User: The target is a DUF11 domain-containing protein from a Deltaproteobacteria bacterium.

Target sequence: MTPRQLRWMLTVLGGLALARGGASIFSRPEQEVLYAAYTLPPTCLSSGCITIYTLTVGNTGTEDQEQVRVRLHDSGLQAAVLPPTVRTFGKVERPFAMSEDAGVRTYALGRLRPGDRVELSFALRTASPAAAPPWDAILAGVDPARGTARAGDPAAVSLGRLLYTVFGVRWW

Starting binder: MEKELYYHTEIDDVRVDVYAYYDEDGDVDRFLFEITDKDDPENYLPFSIPADFLDGGIKEIIEKIVDNYKDYFRRRRA

Backbone model:
């Protein structure tokens, strides 16, 4: 392979990667809700360990969601005596409706417009760092009104920030 | 608003504000932490901790949490 052929091949591969990334940004599905669950490393004191949990839920599609619900297992939350701290982005209305039935706590986030997202944060205390429950033990589900939610970080999508600046910020 | 600023510190590129909520007896019921990236103030993490979770010093937990949150902010920036 000549140096010229290698340079051409790298240019083509680079161009295809950029085109694929650009097309992915602009070719959004009508119905898409992403959620990302993150656990910070446990912080241990003499009295026990504290672990911070965050959940971000966002409408990354092009269509409104009339309602998005977050379901959490009570058994996973047994050390959390406070409701989650809420941070909203976009035109998210508050307060959220909360209900509890059969060991599941449901937070009805209401309408999420394209680019809207909600971050929920809470702390759990355990006797040791290994006792901190995984998100699988806490998260029962994220239920959009249309389609299904899937794992993915709506805050990490560059479109989320672009939508907030170009399309969503000026709506409120 | 019933919250009052209880503690404020800045360590490297992180700002920590802690607000206290008081019960009817005047004791702290819970703390609200707001941990902010000083280079991007919209990149912050709020959470609440019941006061009895912190049987030790609030300063000790802040010092340990700041190290964890530098990792969190670094990942969020990328």
């Amino acid at each position: 392979m000549t140096p010229r052929q290698l340079r051409w091949m790298l240019t083509v591969l680079g161009g295809l990667a950029l085109a694929r990334g650009g097309a992915s940004i602009f070719s959004r599905p009508e119905q898409e809700v992403l959620y990302a669950a993150y656990t910070l490393p446990p912080t241990c004191l003499s009295s026990g360990c504290i672990t911070i949990y965050t959940l971000t839920v966002g409408n990354t599609g092009t269509e409104d969601q009339e309602q998005v619900r977050v379901r959490l297992h009570d058994s996973g939350l047994q050390a959390a005596v406070l409701p989650p701290t809420v941070r909203t982005f976009g035109k998210v209305e508050r307060p959220f409706a909360m209900s509890e039935d059969a060991g599941v706590r449901t937070y009805a986030l209401g309408r999420l417009r394209p680019g809207d997202r909600v971050e929920l944060s809470f702390a759990l205390r355990t006797a040791s760092p290994a006792a901190a429950p995984p998100w699988d033990a806490i998260l029962a589900g994220v239920d959009p009104a249309r389609g299904t939610a899937r794992a993915g970080d709506p805050a990490a999508v560059s479109l989320g920030r672009l939508l907030y600046t170009v399309f969503g910020v000026r709506w409120w | 608003m019933e919250k009052e600023l209880y503690y404020h510190t800045e360590i490297d590129d992180v700002r920590v504000d802690v607000y206290a909520y008081y019960d009817e007896d005047g004791d702290v019921d819970r703390f609200l932490f707001e941990i902010t990236d000083k280079d991007d103030p919209e990149n912050y993490l709020p959470f609440s901790i019941p006061a009895d979770f912190l049987d030790g010093g609030i300063k000790e937990i802040i010092e340990k949490i700041v190290d964890n949150y530098k990792d969190y902010f670094r990942r969020r920036r990328a």

Expert: All structures and binding effects discussed here are computed, not measured.

User: What does E60L do in the binder's helix?

Expert: Predicted affinity falls. Glu60 has no steady partner, and leucine reaches target Leu45, but binder Ile49 and Arg75 lose their contacts with target Ile50 and Tyr38. Those losses may outweigh the gain.

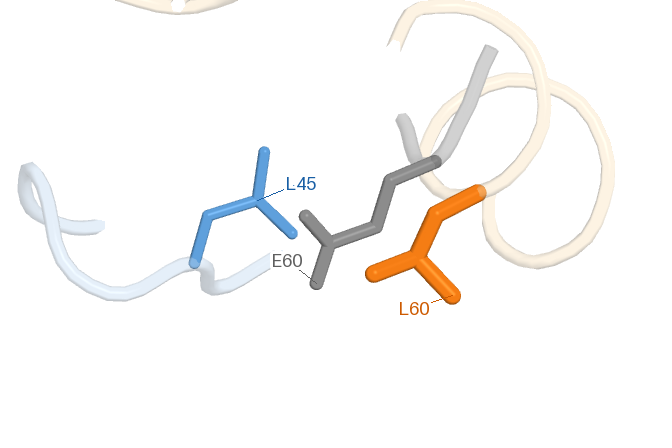
E60L beside target Leu45, with the old side chain gray, the new one orange and the target blue. Here and below, any dashes link polar atoms that lie close in one sampled model; the text follows the consensus of the predictions, so the two can differ.

User: How about F47Q, in the fourth strand, with N68L in the helix?

Expert: The pair lowers predicted affinity. Gln47 keeps phenylalanine's contact with target Ile52, adding Phe122 and a hydrogen bond to Ser121. Leu68 still touches target Pro41 but cannot make asparagine's hydrogen bonds to that residue's backbone and Thr43. Either edit could be responsible.

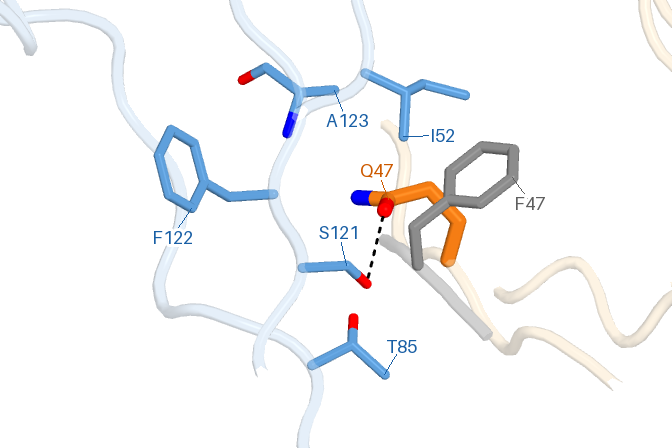
F47Q with target Ile52, Ser121 and Phe122.

User: And Y69I, in the helix?

Expert: Predicted affinity rises, so this becomes the parent sequence. Tyr69 lies against target Leu40 and Ile52, whereas isoleucine only grazes Leu40. Binder Leu45 and Ile65 now reach target Ile52, suggesting that removing the ring lets its neighbors settle closer.

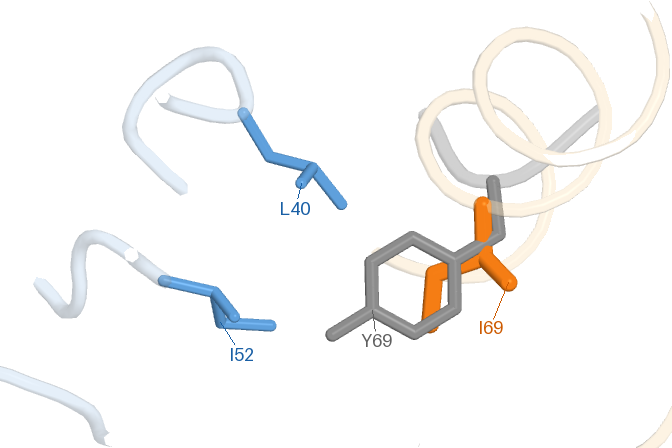
Y69I with target Leu40 and Ile52.

User: What happens with L45F in the binder's fourth strand?

Expert: Predicted affinity drops. Phenylalanine adds target Leu40 and Thr54 to leucine's contact with Ile52, but binder Phe53 leaves target Leu45 and binder Ile65 leaves target Thr43. The larger ring may disturb the surrounding fit.

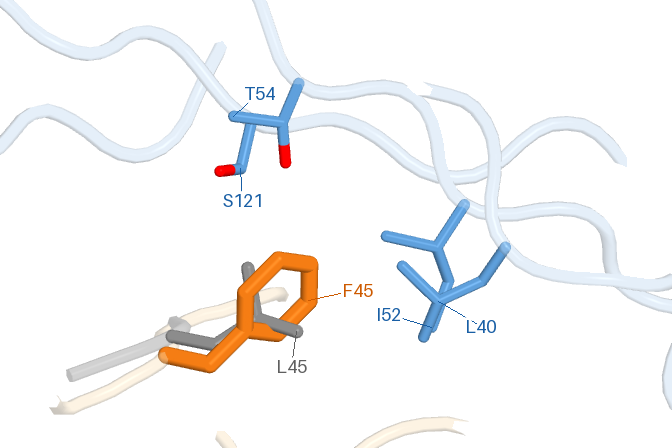
L45F with target Leu40, Ile52 and Thr54.

User: What about Y72M, further along the helix?

Expert: This step lowers predicted affinity. Tyr72 spans target Tyr38 and Leu40, while methionine keeps only Leu40. A flexible chain probably covers this patch less well than a flat ring.

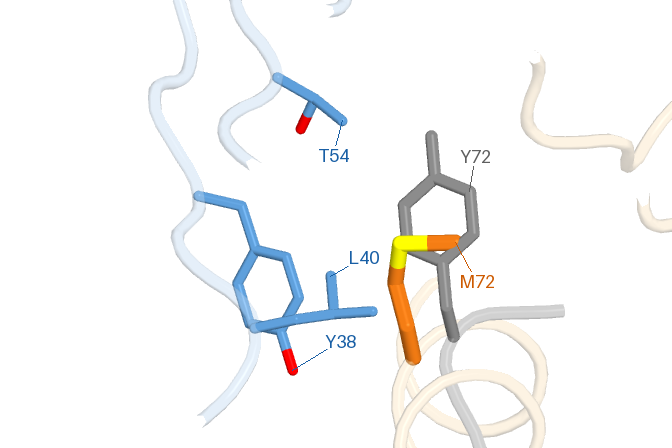
Y72M with target Tyr38 and Leu40.

User: Take Y44Q and P46I together, both in the fourth strand.

Expert: Predicted affinity is about level, so the parent sequence stays. Gln44 keeps tyrosine's contacts with target Arg87 and adds a hydrogen bond. Ile46 touches target Thr85 and Arg87 but lacks proline's backbone bond to Ser121. The gains and losses may cancel.

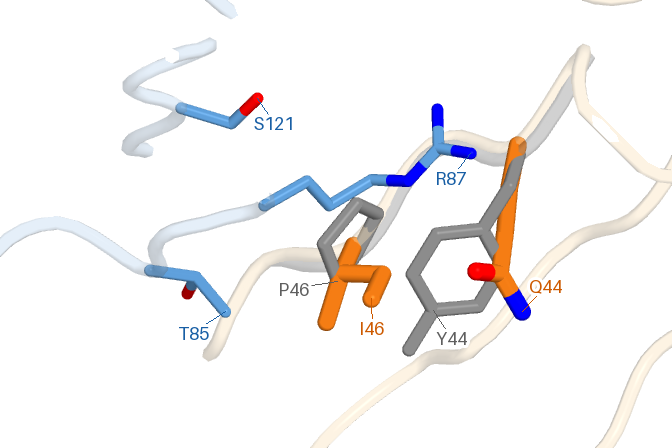
Y44Q and P46I with target Thr85, Arg87 and Ser121.

User: What does Y72N do?

Expert: Predicted affinity falls. Like methionine, asparagine touches target Leu40 but loses Tyr38, which again suggests that tyrosine's broad ring is useful.

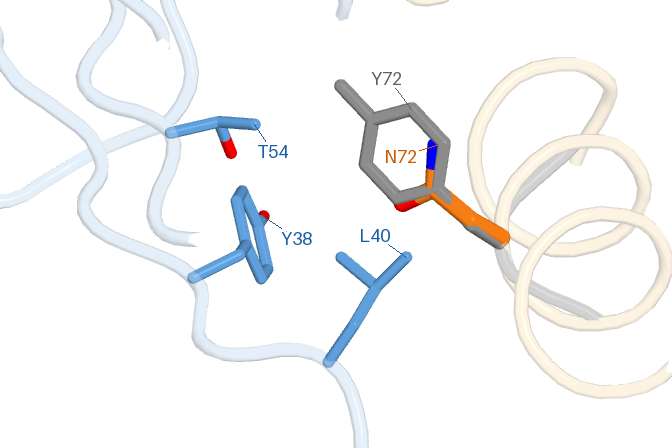
Y72N with target Tyr38 and Leu40.

User: And N68D?

Expert: It raises predicted affinity and joins Y69I in the parent sequence. Aspartate stays against target Pro41 but loses asparagine's hydrogen bond to its backbone. Nearby, binder Tyr72 gains a hydrogen bond to target Thr54, and binder Arg75 one to the backbone of target Thr39. The benefit may therefore be indirect, through how the helix sits.

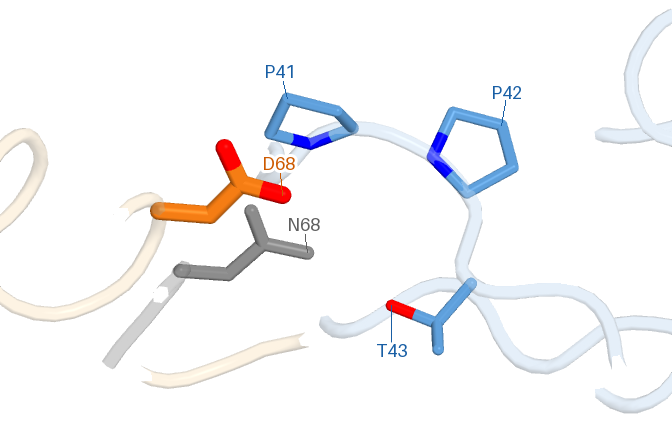
N68D with target Pro41, Pro42 and Thr43.

User: How does Y72F fare?

Expert: Predicted affinity goes down. Phenylalanine keeps target Tyr38 and Leu40 but loses Thr54, having no hydroxyl to bond with it. The ring alone appears insufficient.

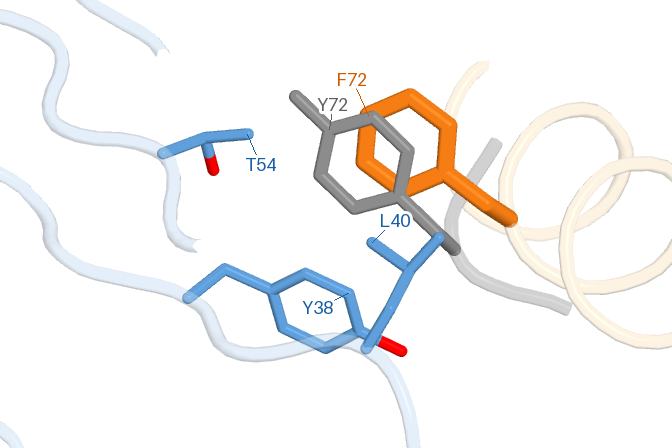
Y72F with target Tyr38, Leu40 and Thr54.

User: What about Y44H?

Expert: Predicted affinity hardly moves, and the parent sequence keeps tyrosine. Histidine also rests on target Arg87 and gains a backbone bond to it, while binder Pro41 loses its own. Position 44 seems fairly tolerant.

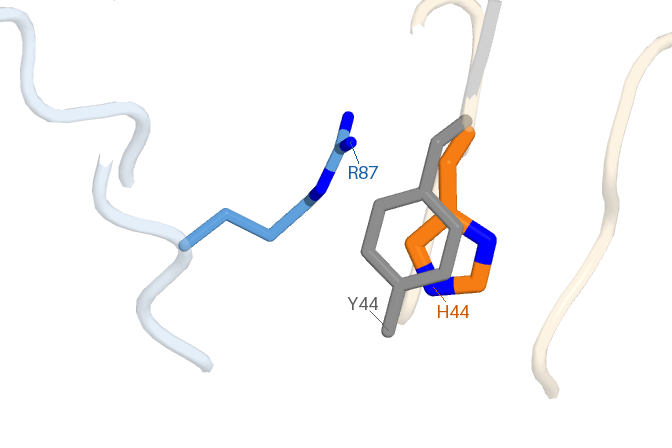
Y44H with target Arg87.

User: Suppose P46N is combined with E60L.

Expert: Together they reduce predicted affinity. Asn46 keeps the backbone bond to target Ser121 but loses proline's contact with Thr85. Leu60 only brushes target Leu45, which Glu60 contacts in the current parent sequence. E60L is also unfavorable alone, so P46N's share is unclear.

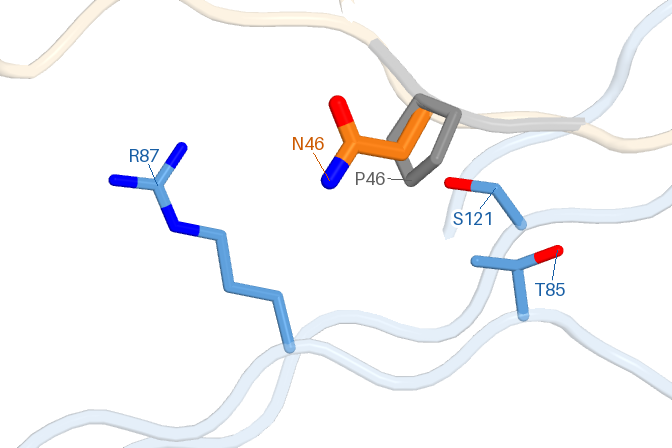
P46N with target Thr85, Arg87 and Ser121.

User: What about S48L, in the fourth strand, with G57K in a loop?

Expert: Predicted affinity rises, and both edits enter the parent sequence. Ser48 scarcely reaches the target, whereas leucine nestles against target Leu82 and Pro83, a suitably nonpolar patch. Lys57 hydrogen-bonds to target Ser46, where glycine has no steady contact. Either or both may help.

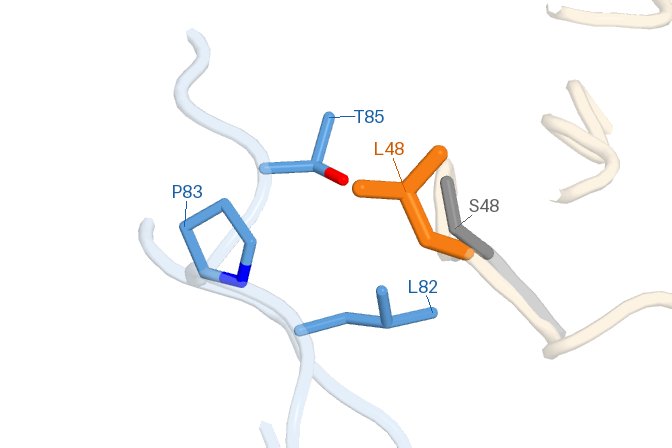
S48L with target Leu82, Pro83 and Thr85.

User: And E42D, in a loop, with the binder's L45D?

Expert: Predicted affinity falls sharply, and no reliable bound structure emerges. In the parent sequence, Glu42 forms salt bridges with target Arg117 and Arg161, and binder Leu45 rests on target Ile52. Shortening the first could strain those bridges, and charging the second could spoil a hydrophobic contact, but the effects cannot be separated.

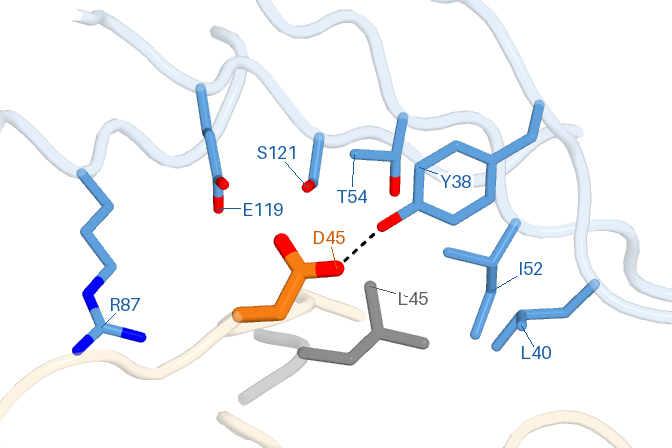
L45D with target Leu40, Ile52 and Thr54.

User: What does D52P do in the loop after the fourth strand?

Expert: It lowers predicted affinity. Asp52 forms a salt bridge with target Arg125, while proline finds no steady partner. Losing that charge pair is the likely cost.

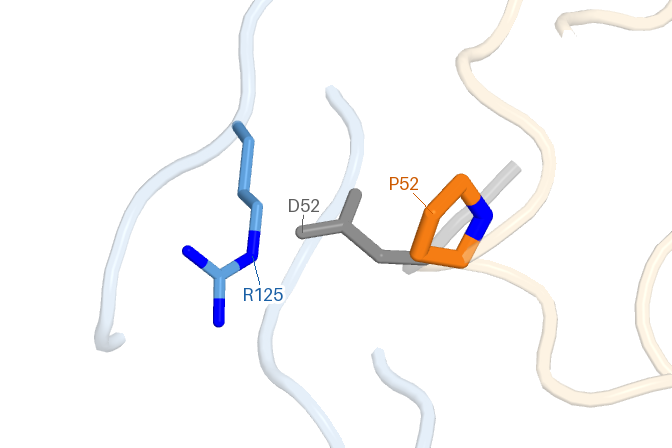
D52P with target Arg125.

User: How about I49W, in the fourth strand, with D68I?

Expert: A large fall in predicted affinity follows. Trp49 extends isoleucine's contact with target Ile50 to Ala123, Leu124 and Arg125, and Ile68 adds target Leu40 to Pro41. However, binder Phe53 and Arg75 lose hydrogen bonds to the target, and binder Arg76 loses its salt bridge with target Asp153. Either replacement might be displacing its neighbors.

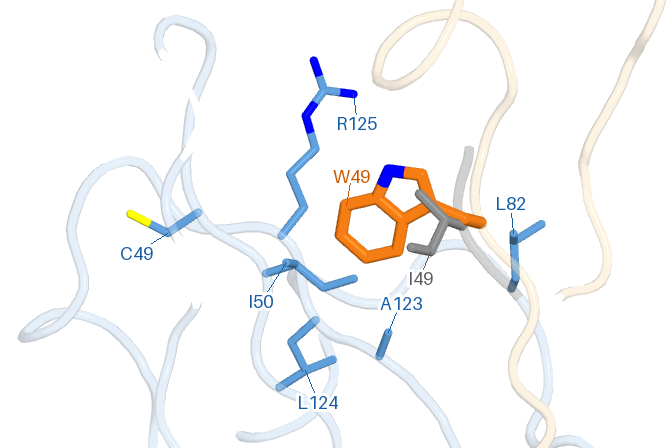
I49W with target Ile50, Ala123, Leu124 and Arg125.

User: What does Y72F do in the current parent sequence?

Expert: Predicted affinity falls here too. The ring retains target Tyr38, Leu40 and Thr54, but the hydrogen bond to Thr54 is gone, strengthening the case that the hydroxyl matters.

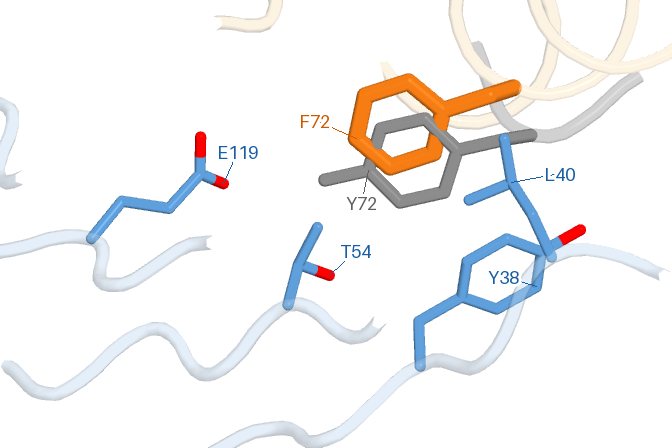
Y72F with target Tyr38, Leu40 and Thr54.

User: And L48Y?

Expert: Predicted affinity declines. Tyrosine keeps target Leu82 but loses Pro83, and binder Tyr72 loses its bond to target Thr54. The ring may suit this patch less well than leucine's branched shape.

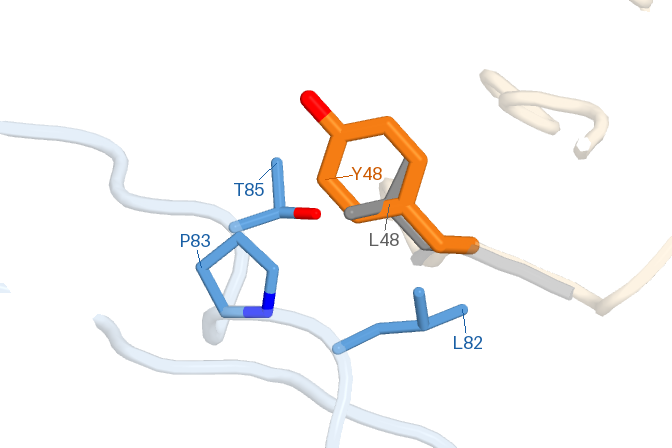
L48Y with target Leu82 and Pro83.

User: What about L48Q?

Expert: This edit lowers predicted affinity. Glutamine touches target Leu82 and trades leucine's packing against Pro83 for a hydrogen bond to its backbone. Nonpolar contact with both residues seems more valuable.

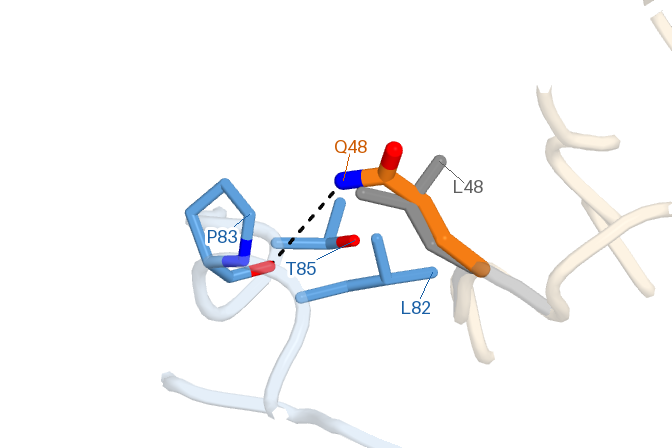
L48Q with target Leu82 and Pro83.

User: Which design is best overall, and what does this target want?

Expert: The best carries S48L, G57K, N68D and Y69I. Its predicted affinity is far above the start's, and its interface is modelled with confidence.

Best sequence: MEKELYYHTEIDDVRVDVYAYYDEDGDVDRFLFEITDKDDPENYLPFLIPADFLDGKIKEIIEKIVDDIKDYFRRRRA

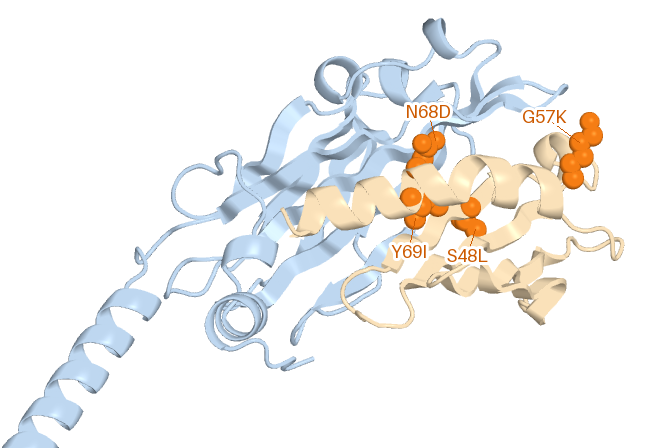
The whole final complex, with the target pale blue, the binder pale orange and side chains that differ from the start as orange spheres.

The predictions favor a nonpolar binder strand and helix against the target's strands. Binder Leu45, Phe47 and Ile65 meet target Ile52, while binder Ile49, Phe53 and Ile61 cover target Ile50. Among the residues tried, leucine does best at binder position 48, against target Leu82 and Pro83. Position 72 favors tyrosine, with a ring for target Tyr38 and Leu40 and a hydroxyl for Thr54. Isoleucine is preferred to tyrosine at 69, and aspartate to asparagine at 68.

Around this core, the predictions favor keeping Asp52 opposite target Arg125. The best design also pairs binder Glu42 with target Arg117 and Arg161, Arg76 with target Glu119 and Asp153, and Lys57 with target Ser46, though none is tested alone. Binder position 44 tolerates histidine.

The predictions argue against phenylalanine at binder position 45, leucine at 60, and especially the pairs E42D with L45D and I49W with D68I. Extra contacts at one position often come with lower predicted affinity when contacts elsewhere are lost.